# Editing a minibinder against a CopG family protein

A lone tryptophan sits among the hydrophobic side chains of a largely helical site on the target, a ribbon-helix-helix protein of the CopG family from Alphaproteobacteria. The starting binder was a 71-residue miniprotein. Every structure and binding effect described here was computed, not measured.

Target: MSKDRLSVYLDRDIMQALASYADRRGQSRSLVAEAAIASFLSPDGDERREAAMAKRIDRLDRKMARIERDVGISVEMIAQFVRFWLTSTPPPPETERAALRRLGNDRYDAFIEALGRRLANGPKIREEIREDVTPLSE

Starting binder: DDDDDDDFDAFRREFRNTKKNVARFLSFPSDDDGRAFLRGLSRLELINFFVYVVMNAYDPDLREKFLRALS

A model of the two together, with the target as the first chain:
């Protein structure tokens, strides 16, 4: 049975992956390449690629759901902190309220400005917390 | 999609709306209407609202109405 020759240029990363796979299995690069092309051209190749994409989309959907849950929990935690703060902090006497009202508006504006500067540099709080907790492997 | 992900400008737009949301909240005579109004705010609008309330906690009308809405 004769063999025909194909010459192609591959991205360097793809060539390296092909070489590494072939070396690990004790197979020639030509054998591995032919098997890969045969697998891609097989009758169920389109179905396999579609299934792989669906799995990736499902993984993204799960990540989005976890993010939404974490944001919801964060909002509830902030609400509970505000409730605690308000119940622990008495209002000032009537004679001081006009001055403190102006101060409160100034503090709000300053807080928004400071937060805006922090966000312009990207989320920092996770980077500033020491990485002493190892992420779970999957 | 770098140009579409300017979270800083989105946050600043919500800042301008927060004082209007607080005024609207205070305008409701019913605690149930105030609570329903807060439930209708987006998460970002709520966070900005909470920050405003903390920074302006000296106002007993805002403080008491907000605490009743959370109860």
């Amino acid at each position: 049975m004769s063999k025909d020759r194909l010459s192609v240029y591959l991205d360097r990363d793809i060539m390296q992956a092909l070489a590494s796979y072939a070396d690990r299995r004790g197979q020639s690069r030509s054998l591995v390449a032919e098997a890969a092309i045969a697998s891609f051209l097989s009758p169920d190749g389109d179905e396999r690629r579609e299934a792989a994409m669906a799995k990736r989309i499902d993984r993204l959907d799960r990540k989005m759901a976890r993010i939404e849950r974490d944001v919801g929990i964060s909002v509830e935690m902030i609400a509970q902190f505000v409730r605690f703060w308000l119940t622990s902090t008495p209002p000032p006497p009537e004679t001081e309220r006009a001055a403190l009202r102006r101060l409160g508006n100034d503090r709000y504006d300053a807080f928004i400005e400071a937060l805006g500067r922090r966000l312009a540099n990207g989320p920092k709080i996770r980077e500033e917390i020491r990485e002493d907790v190892t992420p779970l492997s999957e | 999609d770098d140009d579409d992900d300017d979270d800083f400008d989105a946050f600043r737009r919500e800042f301008r709306n927060t004082k209007k949301n607080v005024a609207r909240f205070l305008s409701f005579p019913s605690d149930d209407d105030g609570r329903a109004f807060l439930r209708g705010l987006s998460r970002l609008e709520l966070i900005n609202f909470f920050v405003y309330v903390v920074m302006n906690a000296y106002d007993p009308d805002l403080r008491e109405k907000f605490l009743r809405a959370l109860s």

## 1. M to F at position 55

The binder's M55, in helix 3, packed against the target's Y108 and F111. Changing it to F was predicted to improve binding, and this mutant became the current lead. F55 kept those neighbours and added R107, probably because a rigid ring suited the aromatic patch. Elsewhere, binder R12 gained a salt bridge to target E113.

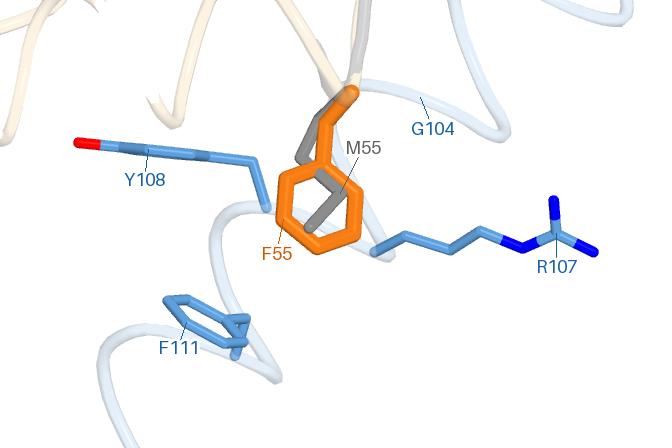
M to F at position 55 beside target R107, Y108 and F111, with the old side chain gray, the new one orange and target residues blue. Only one of the repeated predictions is pictured each time, with dashes for its possible hydrogen bonds; some don't hold up in repeat predictions, and the text doesn't count them.

## 2. L to M at position 70

The binder's L70, in helix 4, only grazed target A79 and R83. For the M mutant, predicted binding was about the same, and the lead stood. M70 was just as peripheral, which likely explained the indifference.

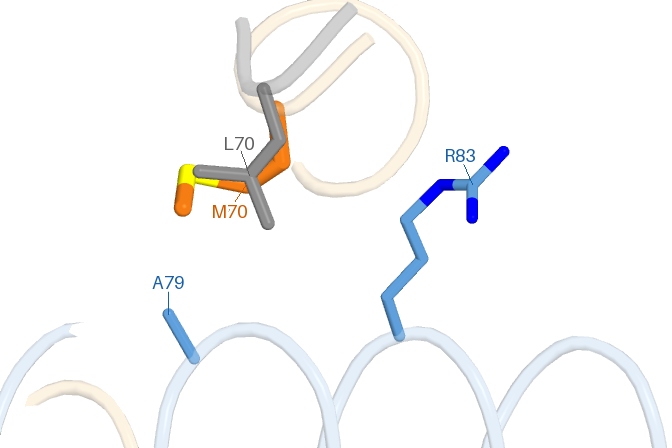
L to M at position 70, with target A79 and R83.

## 3. Y to F at position 52

In helix 3, binder Y52 lay against target Y108 and hydrogen-bonded to N105. The edit probably left modelled binding just as tight, and Y stayed. F52 kept the packing without the hydrogen bond, suggesting that the hydroxyl contributed little.

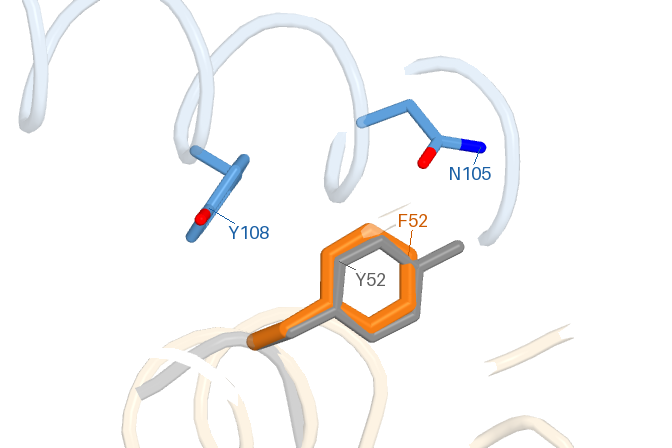
Y to F at position 52, with target N105 and Y108.

## 4. L to E at position 46

Binder L46, in helix 3, scarcely reached target V75. By prediction, the E mutant may well bind as tightly as the current lead, which was retained. E46 packed on V75, perhaps using its methylenes while its charge stayed exposed.

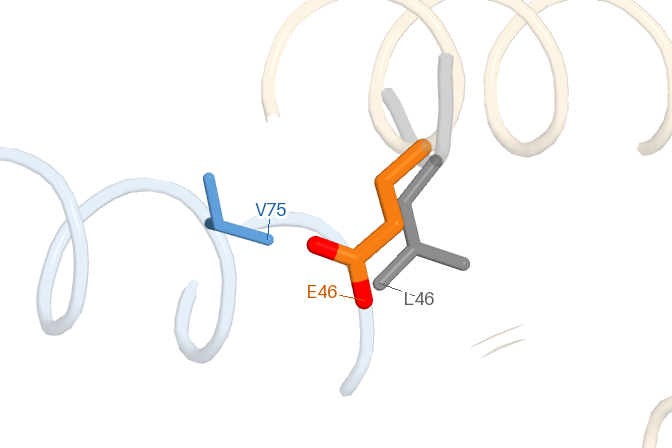
L to E at position 46, with target V75.

## 5. L to H at position 67

Binder L67, in helix 4, rested on target R83, L86 and T87. With H there, predicted binding went down, and the edit was dropped. H67 kept only R83. A polar ring probably matched this partly hydrophobic surface poorly.

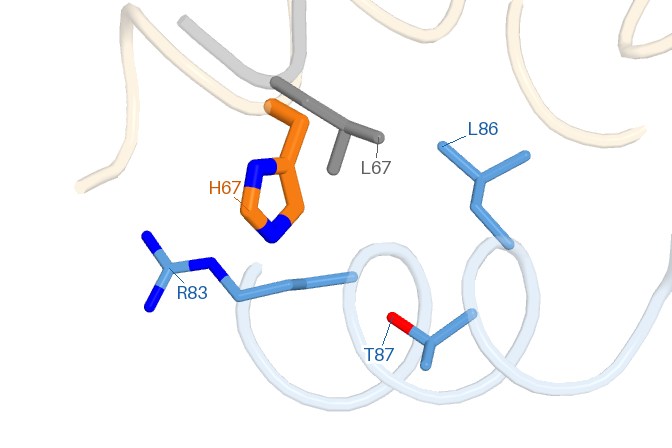
L to H at position 67, with target R83, L86 and T87.

## 6. I to F at position 47 and Y to E at position 58

Binder I47, in helix 3, touched target V75 and I78, while Y58, in the following loop, covered P92, L100 and R101. Together the edits were predicted to weaken binding, and neither was kept. F47 added S74, and binder F50 reached V75, but E58 lost R101. A carboxylate beside proline and leucine may have been costly, although the paired edits left the cause open.

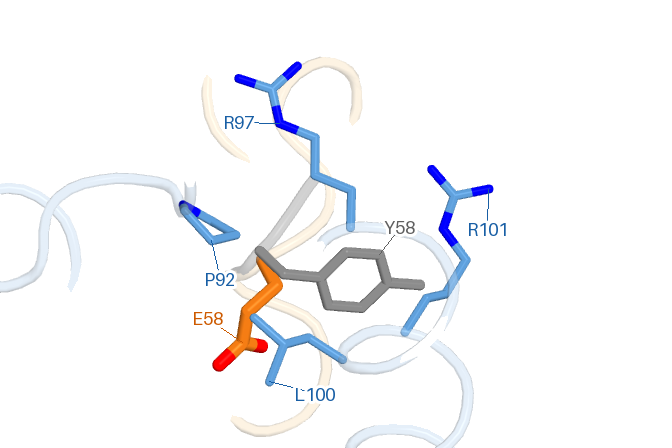
Y to E at position 58, with target P92, R97, L100 and R101.

## 7. L to M at position 46 and V to M at position 51

In helix 3, binder L46 lightly brushed target V75, and V51 met Y108 and F111. For this mutant the modelled interface bound no differently, so the lead remained. M46 stayed marginal and M51 retained only F111. Binder V53 and V54 gained contacts while R63 lost its hydrogen bond to target T89, so the shifts may have cancelled.

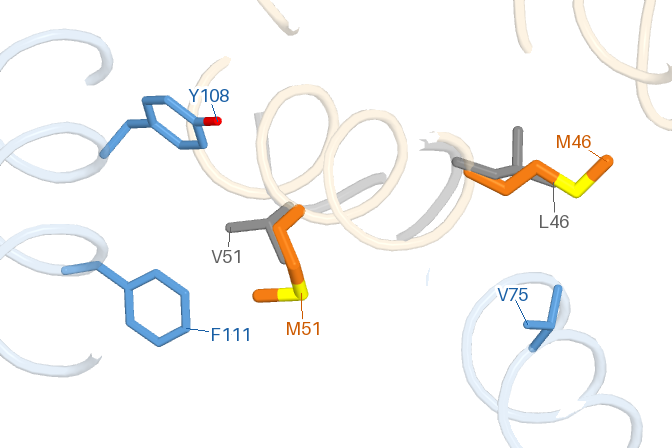
V to M at position 51 and L to M at position 46, with target V75, Y108 and F111.

## 8. T to F at position 18 and L to A at position 67

Binder T18, in helix 1, only skimmed target Y108 in the current lead, while L67 lay on R83, L86 and T87. The pair probably left predicted affinity unchanged and was not adopted. F18 remained marginal, and A67 hardly reached R83 and T87. Unless F18 compensated, lost packing alone did not explain the earlier H67 result.

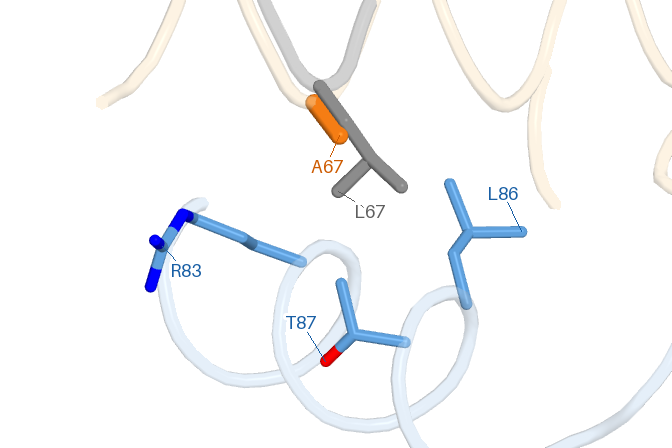
L to A at position 67, with target R83, L86 and T87.

## 9. Y to A at position 58 and F to Y at position 66

Binder Y58 covered target P92, L100 and R101, and F66, in helix 4, sat on V82 and L86. This mutant was predicted to bind more tightly and became the current lead. A58 kept P92 and L100, while binder D59 took up R101. Y66 added packing on R83 and a hydrogen bond to the backbone of A79. That polar anchor or the less bulky loop could have helped, but neither edit was tested alone.

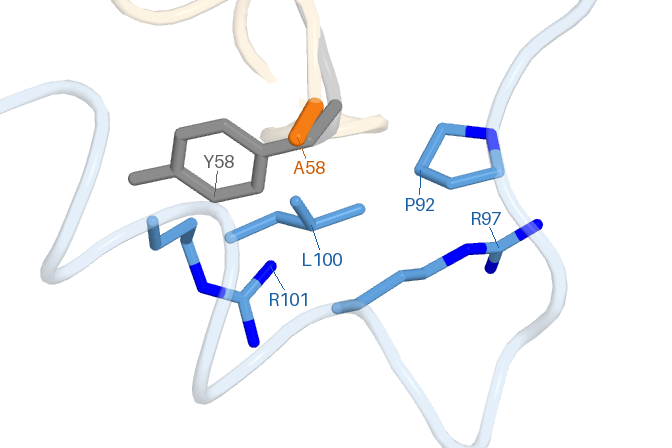
Y to A at position 58, with target P92, R97, L100 and R101.

## 10. V to A at position 54

Binder V54, in helix 3, pressed against target V82 and W85. With A there, computed binding went up, giving a new lead. A54 kept V82, and its backbone hydrogen-bonded to W85. Binder L70 also settled onto A79. The smaller side chain probably let the helix sit closer to the tryptophan.

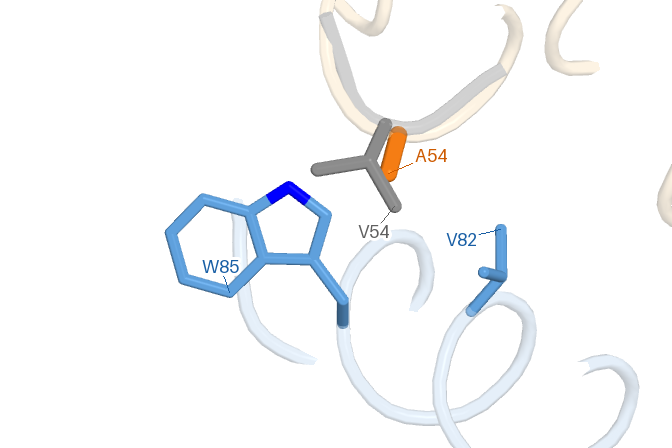
V to A at position 54, with target V82 and W85.

## 11. A to E at position 58

The binder's loop residue A58 touched target P92 and L100. The edit was predicted to weaken binding, so A stayed. E58 added packing on R101 and a hydrogen bond to its backbone, while binder D59 lost R101. Both mutants carrying E58 had now fared worse, suggesting that charge beside this nonpolar patch cost more than added contacts returned.

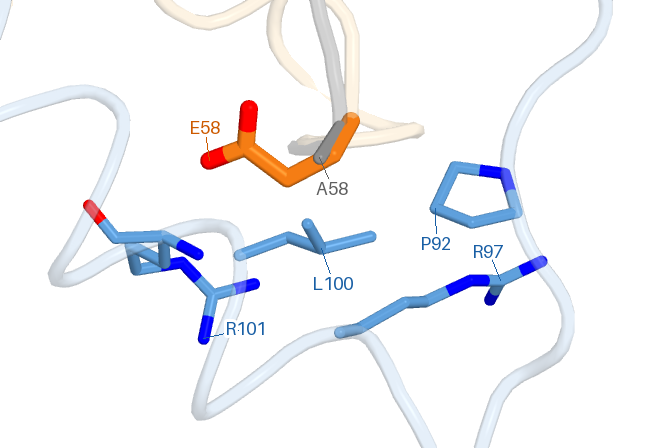
A to E at position 58, with target P92, R97, L100 and R101.

## 12. D to E at position 59 and L to D at position 67

The binder's loop residue D59 leaned on target R101, and L67 on R83, L86 and T87. For this mutant the predicted interface bound worse, and both edits were discarded. E59 formed a salt bridge with R101 and D67 with R83, but position 67 lost its packing. Given H67, polarity there was the likelier liability, though it was not isolated.

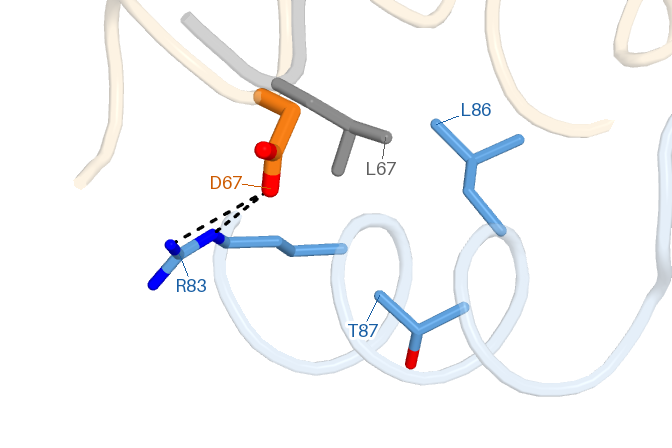
L to D at position 67, with target R83, L86 and T87.

## 13. L to I at position 67

Binder L67 still lay against target R83, L86 and T87. The edit probably left computed binding as tight as before, and L was retained. I67 packed on L86 and T87 and hydrogen-bonded to R83 through its backbone, while binder A54 lost its bond to W85. Nonpolar side chains seemed broadly acceptable here.

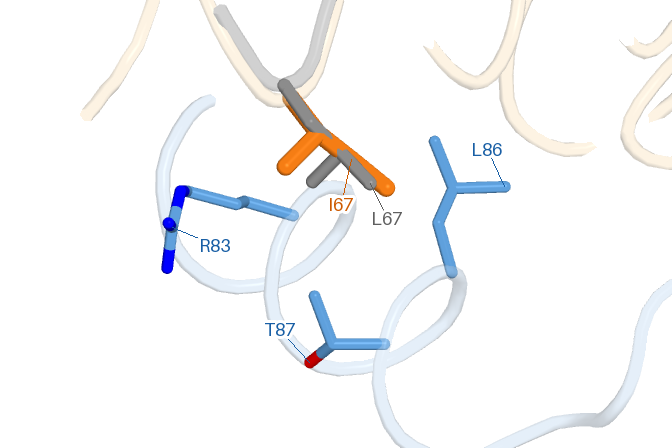
L to I at position 67, with target R83, L86 and T87.

## 14. N to Q at position 56 and P to V at position 60

The binder's loop residue N56 had only faint contact with target R101, G104, N105 and Y108, and P60, in helix 4, touched R97. The mutant was predicted to bind more tightly and became the current lead. Q56 packed on R101 and G104 and hydrogen-bonded to the R101 backbone, while V60 kept R97. Glutamine's longer reach was a plausible reason, but V60 could have contributed.

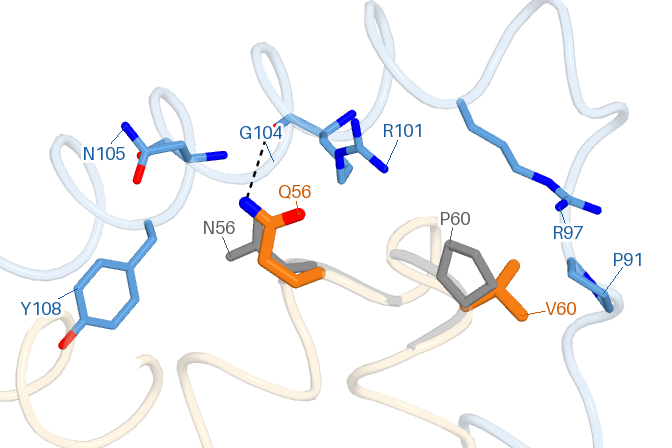
N to Q at position 56 and P to V at position 60, with target R97, R101, G104 and their neighbours.

## 15. D to P at position 7 and F to E at position 8

In helix 1, binder D7 had no lasting target contact, while F8 lay on target G116 and A120. Predicted binding was flat, and the lead was unchanged. P7 made no stable contact either, and E8 kept only A120, suggesting a forgiving edge of the interface.

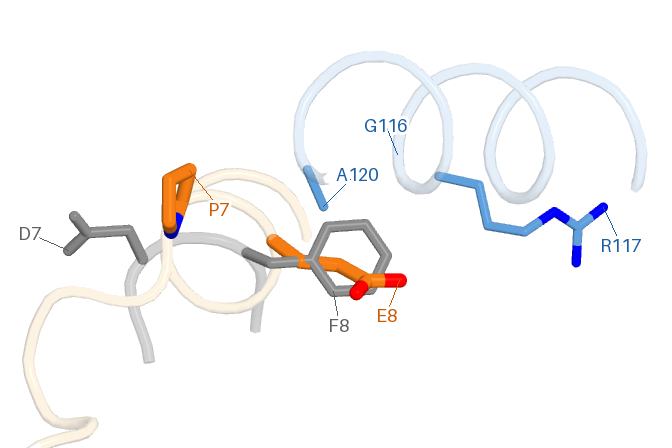
F to E at position 8 and D to P at position 7, with target G116, R117 and A120.

## 16. R to Y at position 43 and D to S at position 59

Binder R43, in helix 3, touched target V71 and V75, and D59 touched R101. The edits made no clear difference to modelled binding and were not kept. Y43 added G72 and S59 retained R101, while binder Q56 lost G104 and L70 lost A79. Neither original charge appeared essential.

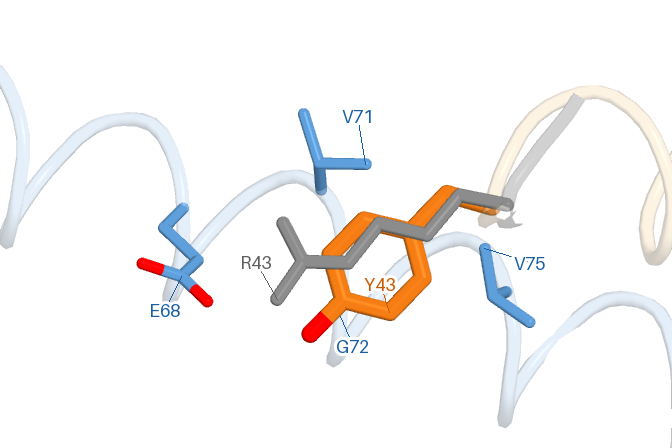
R to Y at position 43, with target E68, V71, G72 and V75.

## 17. F to P at position 50

Binder F50, in helix 3, packed against target I78 and A79. For the P mutant, predicted binding was about the same, and F stayed. P50 added V82, while nearby contacts were reshuffled and binder A54 lost its hydrogen bond to W85. Proline usually strains a helix, and the contacts did not explain its tolerance.

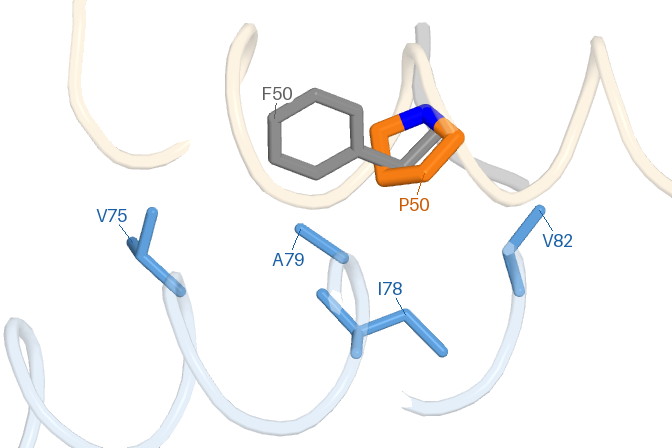
F to P at position 50, with target I78, A79 and V82.

## The resulting design

The best design was mutant 14, carrying A54, F55, Q56, A58, V60 and Y66. It was predicted to bind far better than the starting binder, with a confidently modelled interface.

Final binder: DDDDDDDFDAFRREFRNTKKNVARFLSFPSDDDGRAFLRGLSRLELINFFVYVAFQAADVDLREKYLRALS

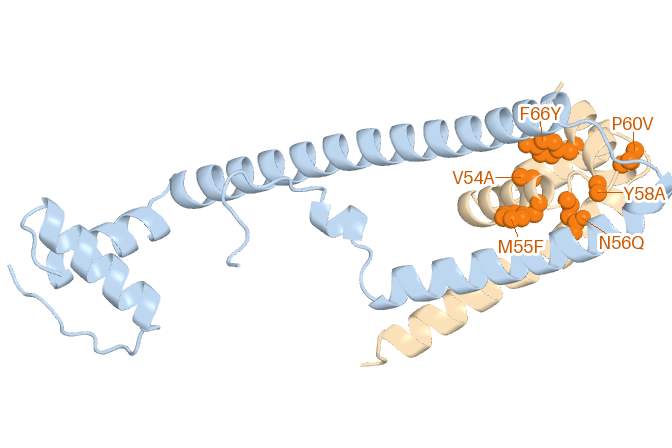
The final complex, with the target pale blue, the binder pale orange and side chains that differ from the start as orange spheres.

## What the predictions favored

Helix 3 carried the core of the interface, with binder I47, F50 and V51 against target V75, I78, A79, Y108 and F111. In helix 1, F11 and F15 covered target I112, L115 and L119, although neither was varied.

The clearest predicted preferences were an aromatic ring at binder position 55, against target Y108 and F111, and a small side chain at 54, beside W85. Paired edits also favored A58 with Y66, and Q56 with V60, with Y66 and Q56 each hydrogen-bonding to the target backbone. Position 67 suited a nonpolar residue, while 46, 52 and 70 tolerated the substitutions tried.

The predictions argued against glutamate at 58, histidine at 67 and, less certainly, aspartate at 67, even where the acidic residues made new hydrogen bonds or salt bridges.